Engineer: The target is a non-specific serine/threonine protein kinase from Adineta steineri, possibly just one domain of it.

Its sequence is: MLDVQGFILSKPVGQVLKKMHFCKKKYVIQILKQLVIGHKLGLVHRDVRPHNVIIFNDENIYLIDWNSSTHHGFNGRYEGAFATASTTVLEEYESTRGKEVSAYYADDHVSIIYMILILKCAKDEQAALKQYAHASSADQLIVERREILQKRFPKTIIDHIHEIERERANLVNMDDLYNRCEKIIGECINII

The starting minibinder, 92 residues long, is: MSETQKKILEILANFLEKNGFEVEKKDNGNFFLKFKYGDYVFYILSVDEDSIGVLTRSKKSITLVMLQVELKSDDELKIKNGDKTYIIRKSS

Where does it sit?

Analyst: Mostly against target helices bearing Phe7, Ile8, Ile37 and Leu41, and beside the target's Trp66 loop. All structures and binding effects here are computed predictions, not measurements.

Engineer: Binder Phe42, on strand 3, rests against target Ile8 and Leu9. Does tryptophan in its place reduce binding?

Analyst: No, predicted binding holds, and the starting design stays the running best. Tryptophan also reaches target Val4, but binder Phe15 and Asn19 lose that residue, suggesting an even trade.

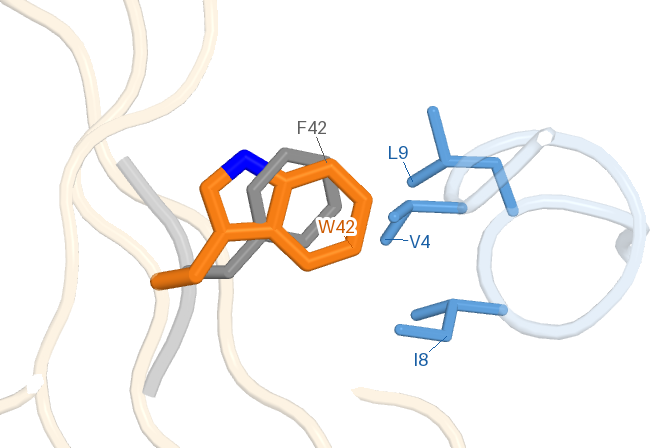
Tryptophan (orange) in place of Phe42 (gray), with target Val4, Ile8 and Leu9 (blue). Each close-up shows one of several predicted models, with close polar atoms joined by dashes; some don't hold up in repeat predictions, and the text doesn't count them.

Engineer: Binder strand residues Phe35 and Ile88 touch target Ile8 and Phe7, respectively. Do tryptophan in place of Phe35 and valine in place of Ile88 weaken or strengthen association?

Analyst: They greatly weaken predicted association. No reliable bound arrangement emerges, and neither replacement can be singled out.

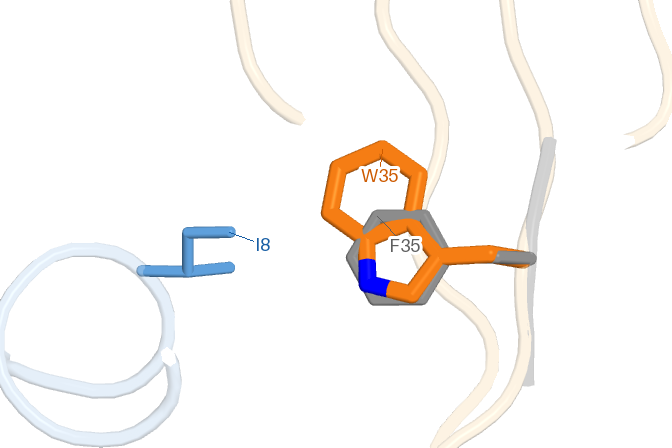
Tryptophan in place of Phe35, overlaid on the earlier pose near target Ile8.

Engineer: Binder loop residue Phe21 touches target Val4. With tyrosine there, and valine in place of Phe42 beside target Ile8 and Leu9, is binding tighter?

Analyst: Yes, it is predicted tighter, and both carry forward. Tyrosine keeps target Val4, valine keeps Ile8, and binder Thr56 gains a hydrogen bond to Ile8's backbone. Valine may let the sheet settle closer, though its contribution isn't isolated.

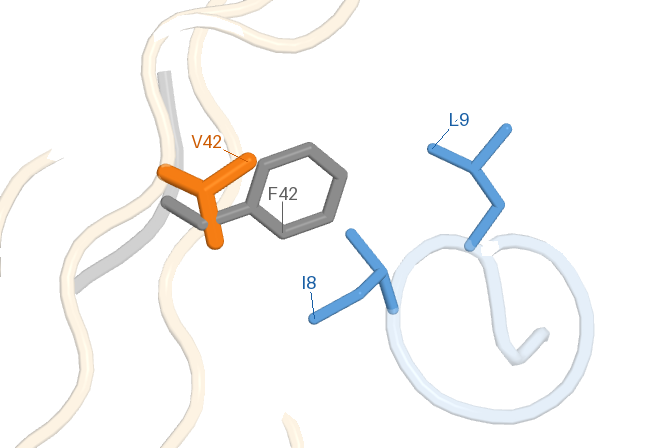
Valine in place of Phe42, with target Ile8 and Leu9.

Engineer: Binder Thr63, on strand 5, grazes target Ser10. Does glutamate in its place reduce binding?

Analyst: No, it increases predicted binding and joins the running best. Glutamate hydrogen-bonds to target Asp65's backbone, while binder Ile62 and target Trp66 gain a backbone-to-backbone hydrogen bond. Securing this strand probably outweighs the hydrogen bonds that binder Asn30 and Thr56 lose.

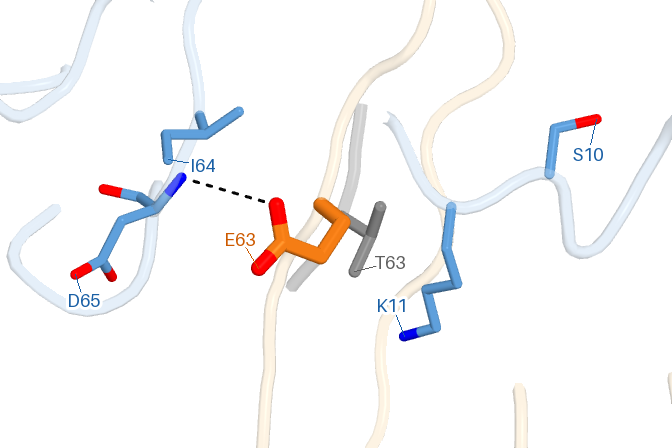
Glutamate in place of Thr63, with target Ser10 and Asp65.

Engineer: Binder Gly53, on strand 4, scarcely reaches target Ile37. Does tryptophan in its place weaken or strengthen association?

Analyst: It sharply weakens modelled association. The ring meets target Gln34 and Ile37, but binder Asp48 loses its salt bridge to target Lys33, and binder Phe32 leaves target Leu41. The bulk may wedge the surfaces apart.

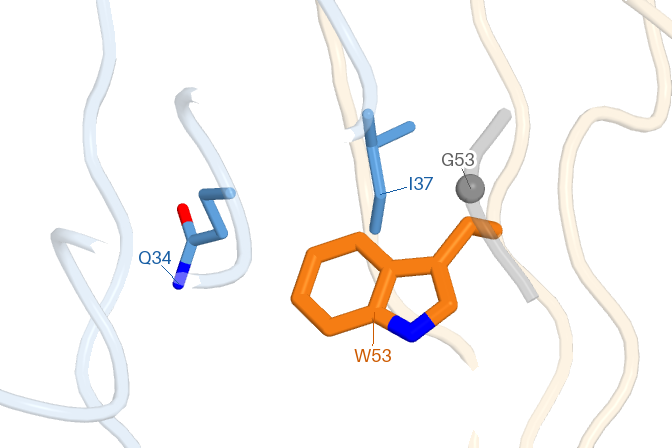
Tryptophan in place of Gly53, with target Gln34 and Ile37.

Engineer: On the binder's strands, Phe32 contacts target Leu41 and Asn81 hydrogen-bonds to target Ser10. With tyrosine in place of Phe32 and tryptophan in place of Asn81, does the variant bind more tightly?

Analyst: No, about as tightly in the prediction, so neither is kept. Tyrosine retains target Leu41, while tryptophan exchanges the hydrogen bond for packing against target Ser10 and Tyr62, perhaps of similar value.

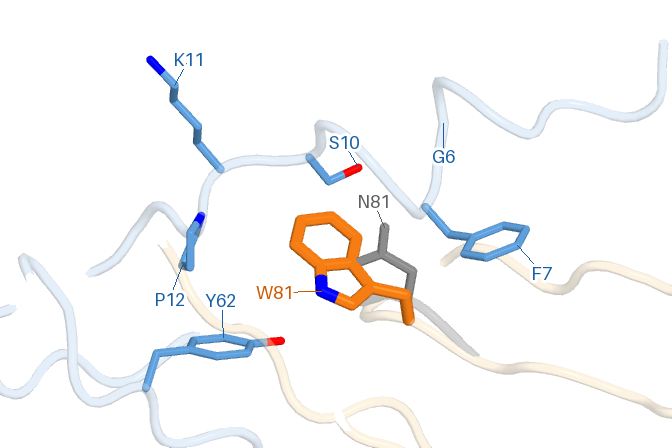
Tryptophan in place of Asn81, with target Ser10 and Tyr62.

Engineer: Binder Asp48 pairs with target Lys33, and binder loop residue Gly82 skims target Phe56, Asn60 and Tyr62. Do proline in place of Asp48 and aspartate in place of Gly82 reduce binding?

Analyst: Yes, predicted binding falls steeply. The new aspartate touches target Phe56 and hydrogen-bonds to Tyr62, but the salt bridge disappears. Proline may also distort strand 3, though either replacement could be responsible.

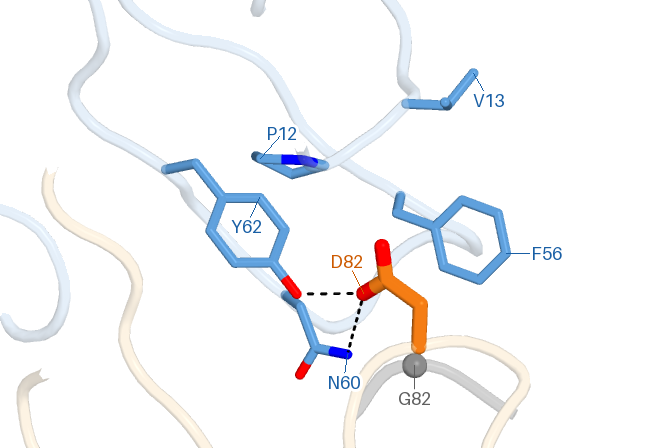
Aspartate in place of Gly82, with target Phe56, Asn60 and Tyr62.

Engineer: Does tyrosine in place of Gly53, which brushes target Ile37, weaken or strengthen association?

Analyst: It greatly weakens computed association. Tyrosine contacts target Ile37 and hydrogen-bonds to Gln34, yet binder Asp48 again loses its salt bridge. As with tryptophan, there seems too little room for a ring.

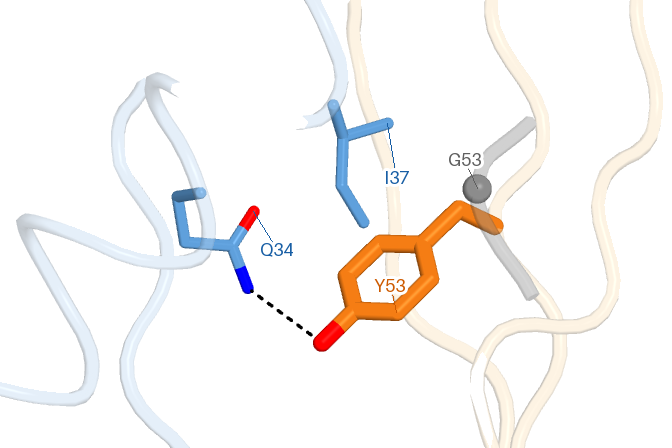
Tyrosine in place of Gly53, with target Gln34 and Ile37.

Engineer: Binder Leu64, on strand 5, lies against target Gln34, Ile37 and Trp66. With valine in its place, is binding tighter than in the running best?

Analyst: Yes, it is predicted tighter, so valine stays. It keeps target Ile37 and Trp66, while binder Asn30 regains a hydrogen bond to target Lys40's backbone. Shorter and well suited to strands, valine may seat the sheet better.

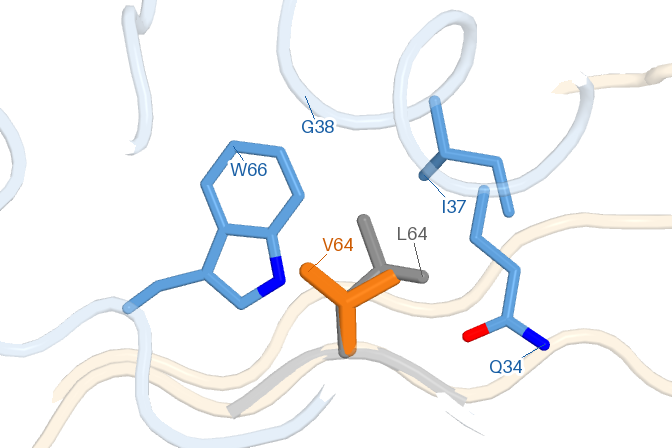
Valine in place of Leu64, with target Gln34, Ile37 and Trp66.

Engineer: Binder Ser51, on strand 4, has no lasting target contact, while binder Met66 touches target Lys33, Gln34 and Ile37. Do leucine in place of Ser51 and alanine in place of Met66 reduce binding?

Analyst: No, predicted binding increases, and both carry forward. Leucine meets target Lys33, plausibly along its hydrocarbon stem, and alanine only grazes Gln34 and Ile37. Binder Lys60 gains a backbone hydrogen bond to target Asn67. The credit belongs to the pair.

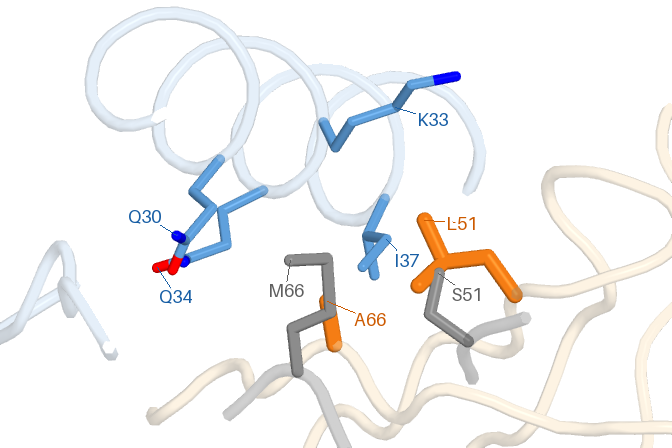
Leucine in place of Ser51 and alanine in place of Met66, with target Lys33, Gln34 and Ile37.

Engineer: Does lysine in place of Phe32, which leans on target Leu41, weaken or strengthen association?

Analyst: It severely weakens predicted association. Lysine still reaches Leu41, but binder Asn28 and Asn30 lose hydrogen bonds to target Lys40's backbone. A flexible, charged chain probably supports this patch less well than a ring.

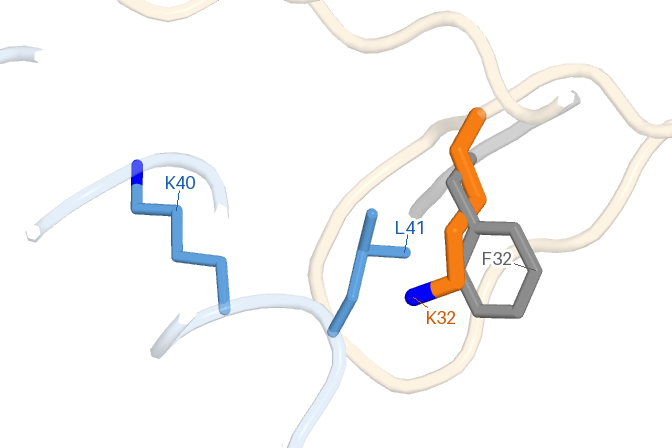
Lysine in place of Phe32, with target Lys40 and Leu41.

Engineer: With leucine in place of Phe32, at that same contact, does the variant bind more tightly?

Analyst: No, far less tightly in the prediction. Leucine hardly reaches target Leu41, and the same hydrogen bonds vanish. Hydrophobicity alone seems insufficient without the ring's reach and shape.

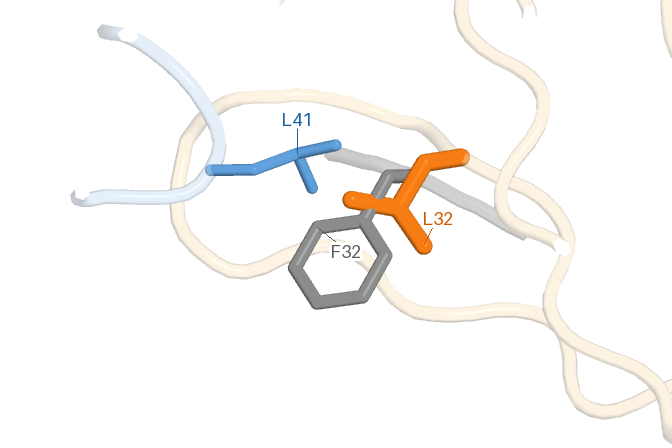
Leucine in place of Phe32, with target Leu41.

Engineer: On binder strand 4, Ile52 skims target Ile37 and Leu55 contacts target Leu41. Do arginine in place of Ile52 and isoleucine in place of Leu55 reduce binding?

Analyst: Yes, predicted binding drops drastically. Without a dependable model of the complex, contacts can't explain it, though added charge or altered branching might disturb packing.

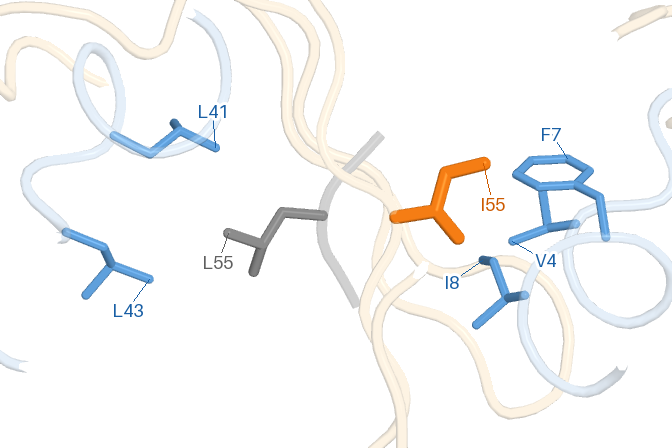
Isoleucine in place of Leu55, overlaid on the earlier pose near target Ile8 and Leu41.

Engineer: On binder strand 3, Tyr40 touches target Leu9 and Val47 touches target Ile37. Do isoleucine in place of Tyr40 and glutamate in place of Val47 weaken or strengthen association?

Analyst: They greatly weaken expected association, leaving the binder's placement uncertain. Charge against hydrophobic Ile37 could be costly, as could losing the ring.

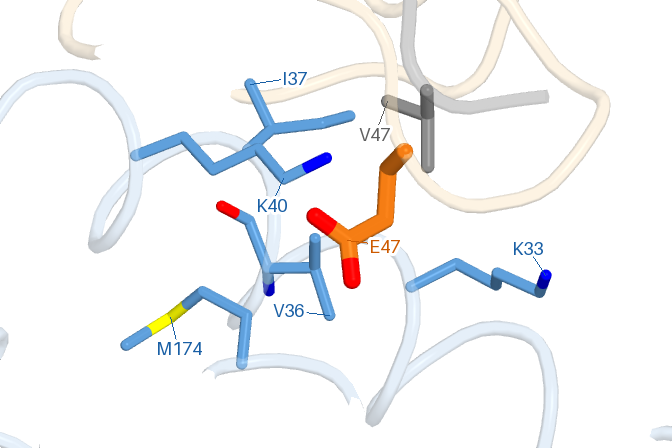
Glutamate in place of Val47, overlaid on the earlier pose near target Lys33, Ile37 and Lys40.

Engineer: Binder Ala66, on strand 5, lightly contacts target Gln34 and Ile37. With valine in its place, is binding tighter?

Analyst: No, it is predicted to be less tight. Valine packs against both residues, so the contacts don't explain the loss. A smaller side chain may simply fit with less strain.

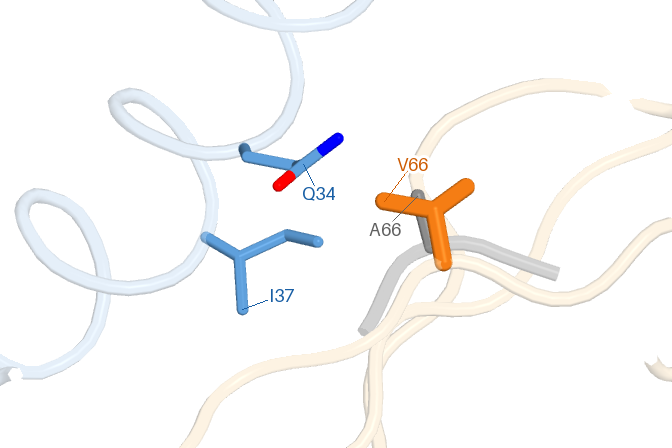
Valine in place of Ala66, with target Gln34 and Ile37.

Engineer: On the binder's strands, Lys25 has no consistent target contact and Tyr37 rests on target Gln5. Do arginine in place of Lys25 and aspartate in place of Tyr37 reduce binding?

Analyst: Yes, predicted binding is far weaker, with no trustworthy bound structure. Losing tyrosine's packing is a plausible cause, but it isn't isolated.

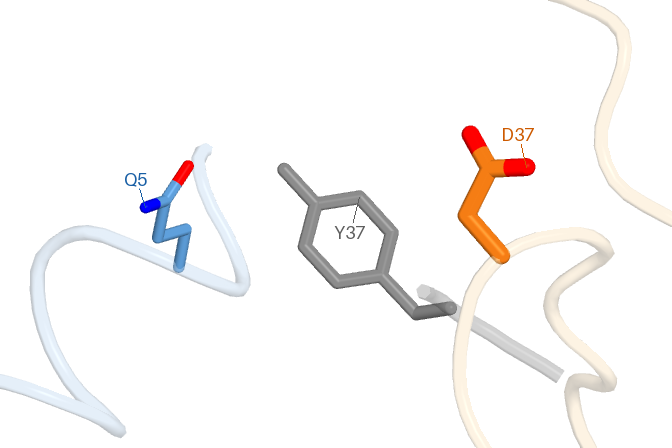
Aspartate in place of Tyr37, overlaid on the earlier pose near target Gln5.

Engineer: Which design is best overall?

Analyst: The one carrying Tyr21, Val42, Leu51, Glu63, Val64 and Ala66. Its interface is confidently modelled, and its predicted binding is far better than the starting design's.

Its sequence is: MSETQKKILEILANFLEKNGYEVEKKDNGNFFLKFKYGDYVVYILSVDEDLIGVLTRSKKSIEVVALQVELKSDDELKIKNGDKTYIIRKSS

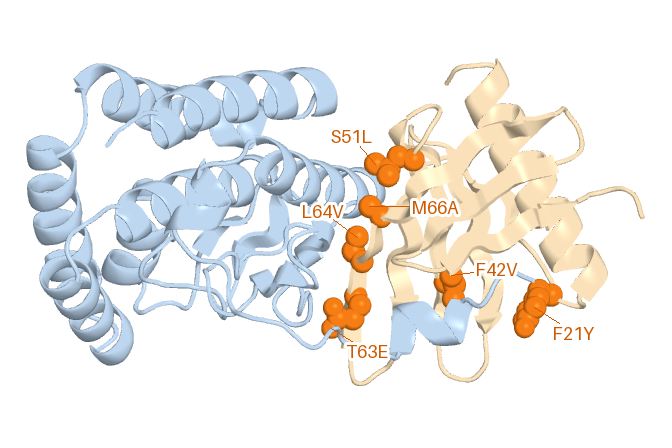
The final complex, with the target pale blue, the binder pale orange and changed side chains as orange spheres.

Engineer: What does this target want from a binder?

Analyst: The predictions favor a largely hydrophobic sheet with polar anchors. Target Leu41 takes an aromatic ring at binder position 32, alongside binder Tyr43, Leu45 and Leu55. Target Ile37 suits compact binder residues: Val47, Gly53, Val64 and Ala66. Binder Tyr37, Tyr40, Val54 and Thr56 cover the target's first helix.

The favored anchors are binder Asp48, which joins Leu51 at target Lys33; binder Asn28 and Asn30 at target Lys40's backbone; and binder Glu63 and the backbone near it, hydrogen-bonding along the target's Asp65 to Asn67 loop.

The predictions disfavor large rings at binder position 53, lysine or leucine at 32, and valine at 66. Less certainly, because the evidence comes from paired replacements, they argue against tryptophan at 35, proline at 48 and charges at 37, 47 or 52.